# Editing a nanobody against elongation factor 1-beta

The target was elongation factor 1-beta from Methanomicrobiales.

Target sequence: MGEVVVILKIMPESPDVDLEKLQADIRAKVSGIEDMKVEPIGFGLSAIKIAMITEDDEGAGDKIEGLFSQIPGIDRTEIESLNRLL

Starting nanobody, numbered sequentially: QVQLVESGGALVQPGGSLRLSCAASGFPSRPLAERWYRQAPGKEREWVAGIIWSTGRTSYEDSVKGRFTISRDDARNTVYLQMNSLKPEDTAVYYCAAQDIAGILGGDNEWYWGQGTQVTVSS

Backbone model:
């Protein structure tokens, strides 16, 4: 058993999404967040980049997608990397 | 610049104890995880123990469980490896390694390494 750090890229539904509120909603819903930052991606859009710790198991990707799908304002969640911690 | 400095290595008799320290400096933000590795002469470097900075959760290689304890001191930005019931097979250079949270969020998976401290267990 080992924990991993997952780097996520959260794509808002539109440029009109309140990113401060979205970040607050994410922190309220999701545990294990080590850092979260807004990253400009061009054309007036920004993504939210998240480093979070989770269990390295067979369902981690689906679990992550399920958690974030419950939060209003998110278009999609992309896993950019998975790295073993311990 | 990130620097890790190990200390505390010594010559001890079997059954003895040592406490190693890993002092960290220069992290742009905070460490995400810290690990101890060791390398005996003629062998590959092997993982010994690790700690997650935010949660304090630890993990150990099977051969050291119950004998070694990893801990941290946030105020001194230092991680310790307490080694009890030392055996000749624990003889090795011990290295600490750490990963920075800001680096990994930016896509940099780099681990920073210390120079090592020698532990010799011999009668």
């Amino acid at each position: 058993m080992g924990e991993v750090v997952v780097i996520l890229k959260i794509m808002p539904e539109s440029p009109d999404v309140d990113l401060e509120k979205l970040q607050a909603d994410i922190r309220a819903k999701v545990s294990g967040i080590e850092d979260m930052k807004v990253e400009p991606i061009g054309f007036g859009l920004s993504a939210i980049k998240i480093a979070m710790i989770t269990e390295d198991d067979e369902g981690a990707g689906d679990k992550i997608e399920g958690l974030f799908s419950q939060i209003p304002g998110i278009d999609r969640t992309e896993i950019e990397s998975l790295n073993r911690l311990l | 610049q990130v620097q890790l400095v190990e200390s505390g290595g010594a010559l001890v008799q079997p059954g003895g104890s040592l406490r190693l320290s890993c002092a960290a400096s220069g992290f742009p933000s905070r460490p995400l995880a810290e690990r101890w590795y060791r390398q005996a002469p003629g062998k590959e470097r092997e993982w010994v123990a690790g700690i997650i900075w935010s949660t304090g959760r630890t993990s150990y290689e099977d051969s050291v469980k119950g004998r070694f304890t990893i801990s941290r001191d946030d105020a001194r930005n230092t991680v310790y490896l307490q080694m009890n019931s030392l055996k000749p097979e624990d003889t090795a250079v011990y290295y600490c390694a750490a990963q920075d949270i800001a680096g990994i969020l930016g896509g940099d998976n780099e681990w920073y390494w210390g120079q090592g401290t020698q532990v010799t267990v011999s009668s």

All structures and outcomes here are computed predictions that have not been tested by experiment.

## G106D

With G106D, the binder was predicted to grip the target better than the starting design, which served as the first reference. G106 in CDR3 had no steady contact with the target, whereas the aspartate formed a salt bridge with target K37. It also sat near the like charge of target E39, but the new ion pair apparently outweighed that repulsion. Next door, binder L105 gained contacts with target I7 and M36, while binder L32 lost target V5. This candidate became the reference.

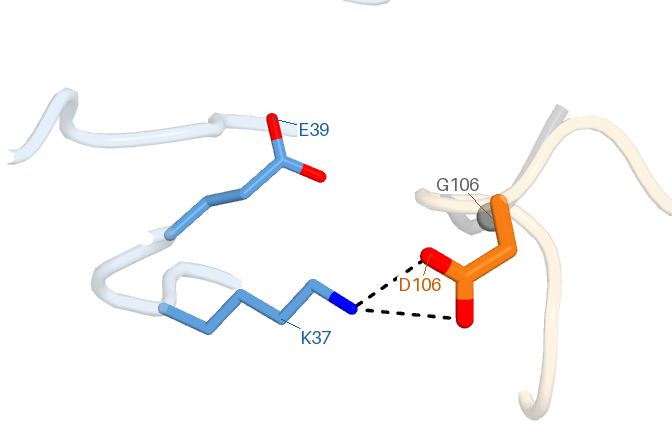
G106D beside target K37 and E39, with the old residue in gray, the new one in orange and target residues in blue. The close-ups each come from a single predicted structure, whose polar contacts are dashed; some don't hold up in repeat predictions, and the text doesn't count them.

## I101D

The modelled interface for I101D was likely worse than that of the reference. I101 in CDR3 had only grazed target E34 and D35. The aspartate lay against target E34, putting two negative charges together, which probably explains the result. Hydrogen bonds from binder S54 to target E34 and from binder N109 to target N83 also disappeared. The edit was dropped.

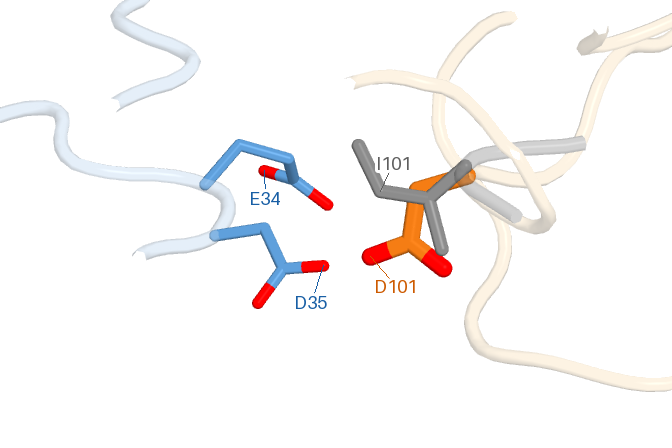
I101D with target E34 and D35.

## R30N

The R30N variant was predicted to bind less avidly than the reference. R30 in CDR1 had held target E34 through both a salt bridge and a hydrogen bond to its backbone. Asparagine, shorter and neutral, made no lasting contact. Binder L32 regained target V5, but that seemingly could not replace the charge pair, and R30 stayed.

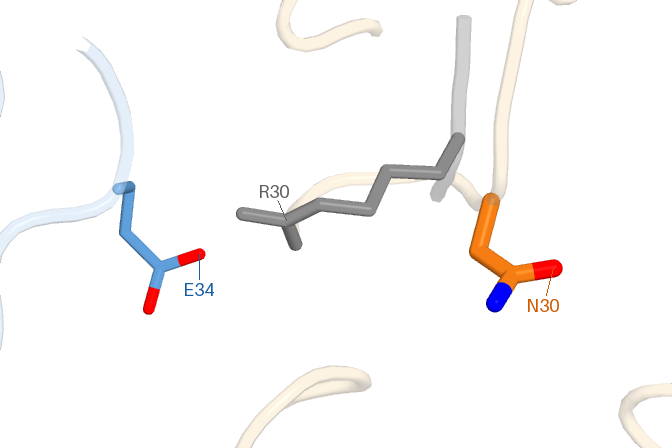
R30N with target E34.

## L32I/S54T/I101M

The model suggested that L32I/S54T/I101M hindered recognition of the target. Binder I32 kept target L85 and traded target E34 for V5. T54 preserved the serine's hydrogen bond to target E34, and M101 rested more fully on target E34 and D35 than isoleucine had. Binder L105 lost target M36, but the contacts offer no clear explanation for the decline. None of these edits was kept.

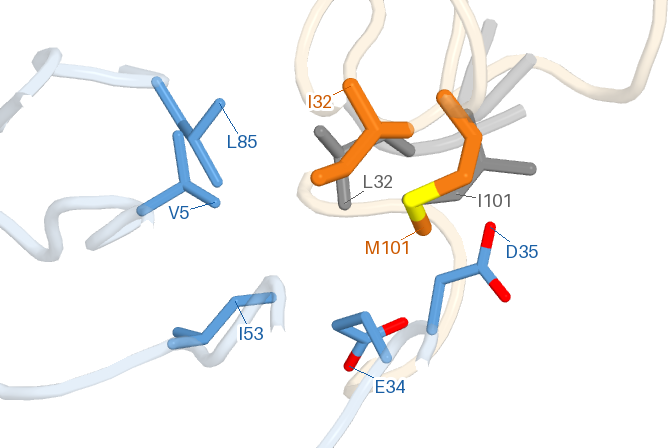
L32I and I101M among target V5, E34, D35, I53 and L85.

## I52T/L105H

I52T/L105H rendered the binder far less potent in predicted binding, and the reference stood. There, I52 in CDR2 lay against target E3, I53, L85 and L86. L105 in CDR3 nestled among target I7, D35, M36, K37, K49, I50 and A51, with a backbone hydrogen bond to K49. The candidate could not be placed reliably, so its contacts are unknown. Polar replacements plausibly disrupted one or both packing sites.

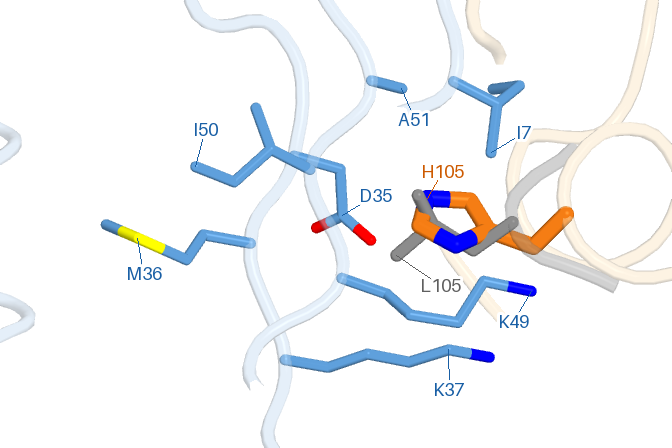
L105H with target I7, D35, M36, K37, K49, I50 and A51.

## R30H/I52S

Predicted affinity for R30H/I52S was compromised relative to the reference. Histidine only brushed target E34, where arginine had made a salt bridge and a hydrogen bond. Serine exchanged the isoleucine's packing for a hydrogen bond to target E3. Further hydrogen bonds appeared, from binder T55 to target E3 and from binder R35 to the backbone of target L86, but they apparently did not repay the losses. Both edits were discarded.

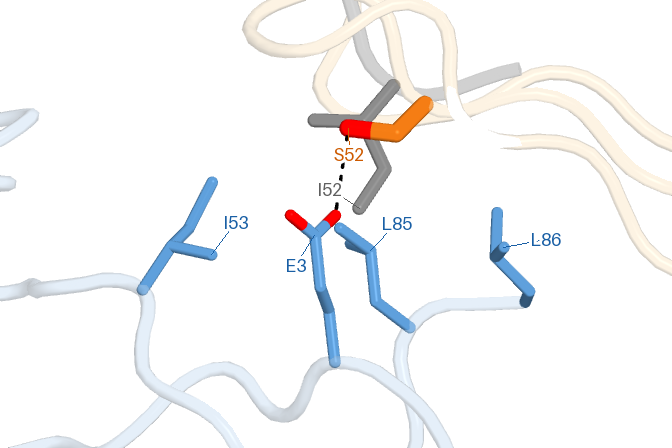
I52S with target E3, I53, L85 and L86.

## R30Y

With R30Y, the binder was expected to hold the target less well than the reference. Tyrosine still hydrogen-bonded to target E34, but could not form arginine's salt bridge. Together with R30N, this suggests that the positive charge mattered and that a neutral hydrogen bond was an incomplete substitute. R30 again stayed.

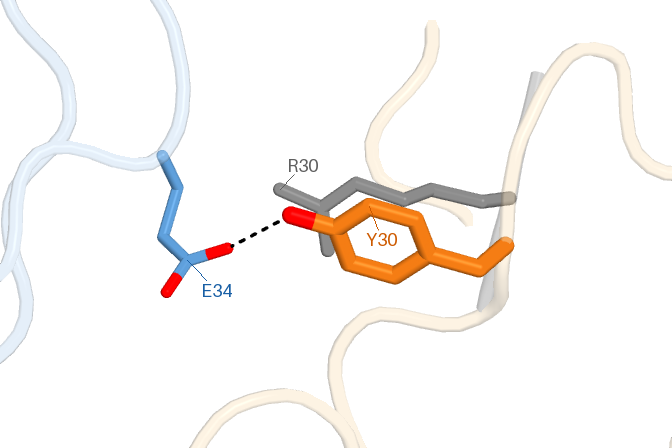
R30Y with target E34.

## S54Y/I101V/D106F

The computed interface for S54Y/I101V/D106F was far worse than that of the reference, and the candidate was set aside. No dependable binding geometry emerged. Phenylalanine could not keep the salt bridge from binder D106 to target K37, and tyrosine may have been too bulky where S54 had hydrogen-bonded to target E34. Valine shortened a side chain that was already only lightly in contact. Their separate effects cannot be told apart.

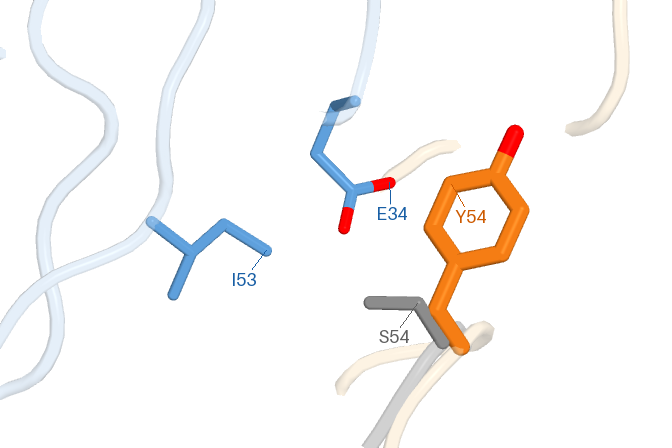
S54Y laid onto the reference pose, with target E34 and I53.

## G50Y/I52K/I101R

The G50Y/I52K/I101R variant was predicted to bind far less avidly than the reference, which stayed in place. Binder G50 had just reached target L86, I52 had leaned on target I53, L85 and L86 as well as E3, and I101 had skimmed target E34 and D35. With no trustworthy pose, one can only infer that bulk and charge near the target's terminal leucines fitted poorly. Any attraction between R101 and the acidic pair did not rescue the combination.

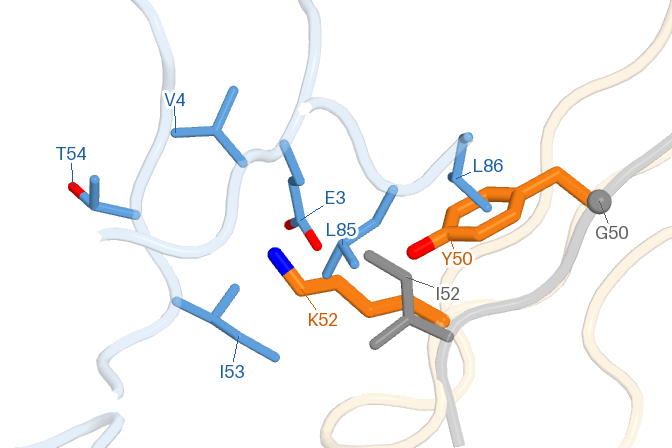
I52K and G50Y laid onto the reference pose, with target E3, V4, I53, T54, L85 and L86.

## I52F/S54N/L105F

The model suggested that I52F/S54N/L105F severely hindered recognition, and the edits were dropped. It found no convincing placement for this candidate. Both packing positions, binder 52 and 105, remained hydrophobic, so rigid aromatic rings may have been the wrong shape for sites that held branched side chains. S54N could also have disturbed the hydrogen bond to target E34.

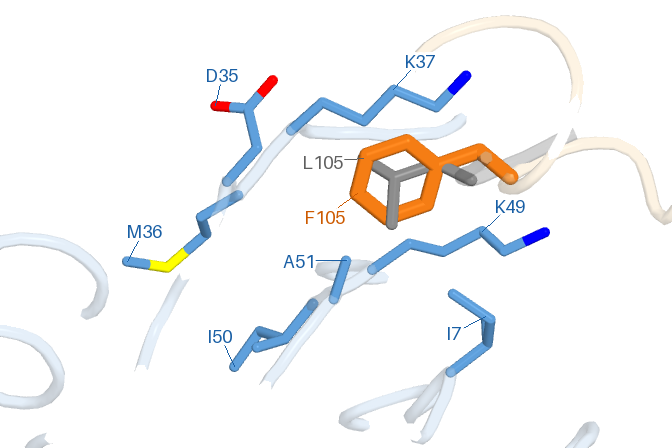
L105F with target I7, D35, M36, K37, K49, I50 and A51.

## A33V/E34V/I104V

Predicted affinity for A33V/E34V/I104V was improved over the reference. In CDR3, I104 had contacted target V5, while V104 reached both V5 and I7. In CDR1, V33 sat on target L85 as alanine had. The binder's own position 34 had no steady target contact as either glutamate or valine.

Elsewhere, binder L32 gained target V5 and binder I101 settled onto target D35, while L105 lost target I7 and N109 lost its hydrogen bond to target N83. A better overall hydrophobic fit is plausible, though no single edit can be credited. All three were carried into the new reference.

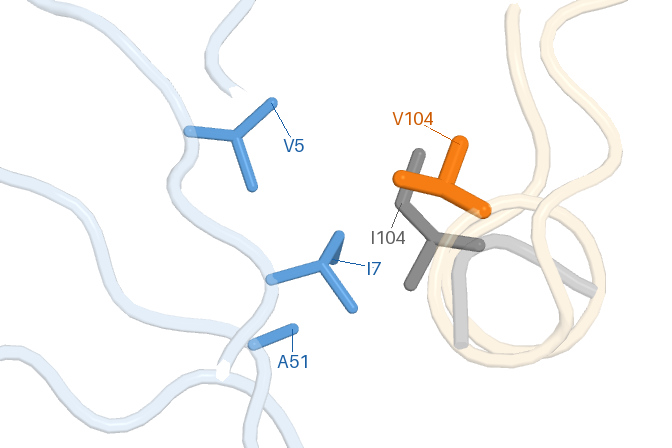
I104V with target V5, I7 and A51.

## G50Y/A102N

G50Y/A102N left the binder less potent than the new reference in modelled binding. Y50 pressed against target L85 and L86, where glycine had scarcely met L86. N102 hydrogen-bonded to target K37, where alanine had only grazed target D35. However, the pose shifted: binder R30 lost its salt bridge with target E34, and binder L32 left target V5 and L85 for A51. The new contacts probably came at the expense of more useful ones, and neither edit was kept.

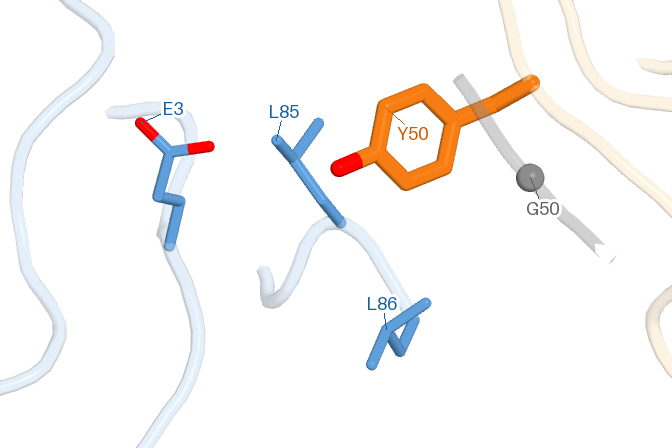
G50Y with target E3, L85 and L86.

## I101L/G103E

With I101L/G103E, the binder was predicted to grip the target better than the reference. Leucine lay on target E34 and D35 as isoleucine had, and binder position 103 made no steady contact before or after. Binder R30 kept its salt bridge to target E34 but lost the backbone hydrogen bond, and binder L32 lost touch with that same glutamate. These contacts do not explain the gain. Both edits went forward in the new reference.

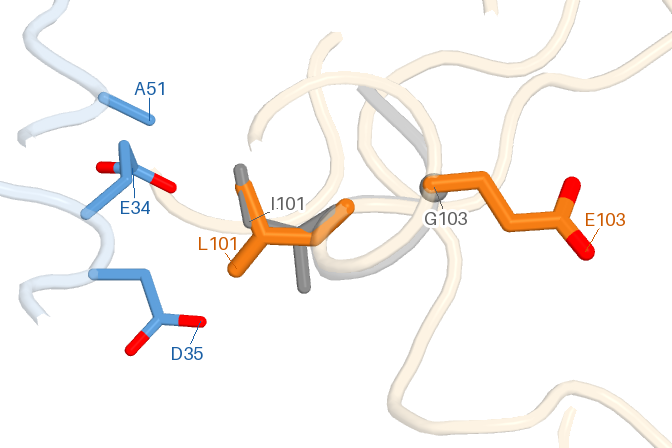
I101L and G103E with target E34, D35 and A51.

## R30A/L101Y

The predicted interface for R30A/L101Y was far poorer than that of the reference, so the pair was rejected. Alanine removed the charge that had paired with target E34, and tyrosine put a large ring where leucine had covered target E34 and D35. The binding mode was too uncertain to read, but disturbing two contacts with the same acidic patch may account for the size of the drop.

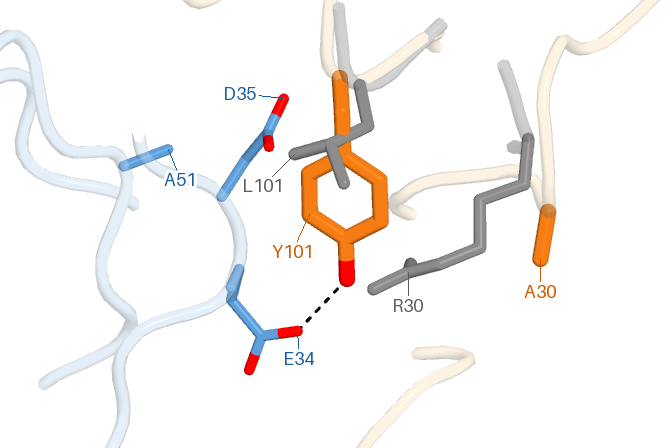
L101Y and R30A with target E34, D35 and A51.

## I52W/L101Y

The I52W/L101Y variant was expected to bind far less avidly than the reference and was not kept. It too lacked a reliable pose. Tryptophan may have crowded the site where binder I52 met target E3, L85 and L86. Since L101Y appeared in both this candidate and the previous one, tyrosine beside target E34 and D35 is also suspect, although it was never tried alone.

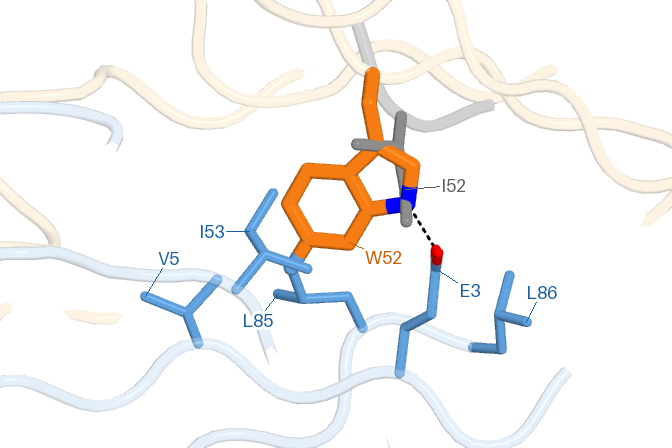
I52W with target E3, V5, I53, L85 and L86.

## L101N

The model suggested that L101N hindered recognition compared with the reference. Asparagine still touched target E34 and replaced leucine's packing on target D35 with a hydrogen bond. Binder R30 recovered its hydrogen bond to the backbone of target E34, while binder L32 swapped target V5 for E34. As with I101D, a branched nonpolar side chain seemed to suit this position better despite the acidic neighbors. L101 stayed.

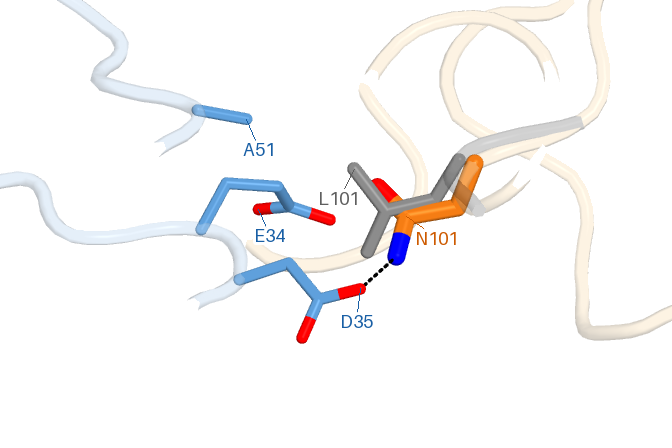
L101N with target E34, D35 and A51.

## The final design: A33V/E34V/I101L/G103E/I104V/G106D

The best design overall was the reference established by I101L/G103E. It was predicted to bind far better than the start, with a confidently modelled interface.

Final sequence: QVQLVESGGALVQPGGSLRLSCAASGFPSRPLVVRWYRQAPGKEREWVAGIIWSTGRTSYEDSVKGRFTISRDDARNTVYLQMNSLKPEDTAVYYCAAQDLAEVLDGDNEWYWGQGTQVTVSS

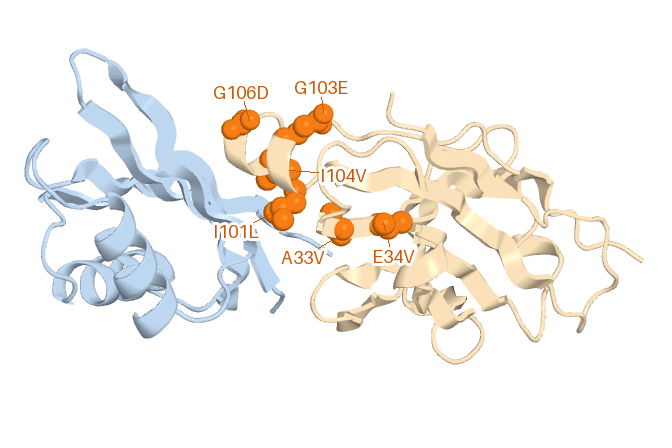
The whole final complex, with the target in pale blue, the binder in pale orange and side chains that differ from the start as orange spheres.

## What this target wants from a binder

The predictions favor complementary charges at two sites: arginine at binder position 30 for target E34, and aspartate at 106 for target K37. Single edits support both. They also favor leucine or isoleucine at binder 101, against target E34 and D35.

For the remaining packing, they favor medium-sized aliphatic side chains. Binder L32, V33 and I52 met the target's tail around L85, V104 covered target V5 and I7, and L105 sat on the strands around target K37 and I50. These positions were only edited in combination, so their individual preferences are less certain. Binder S54 hydrogen-bonded to target E34, while the unedited R35 held the backbone of target R84 and L85, and R57 paired with target E3.

The predictions argue against removing the charge at binder 30, placing aspartate or asparagine at 101 and, more tentatively, putting polar or aromatic residues at 52 or 105 or tyrosine at 50 or 101. Candidates that traded a salt bridge or established packing for new hydrogen bonds generally fared worse.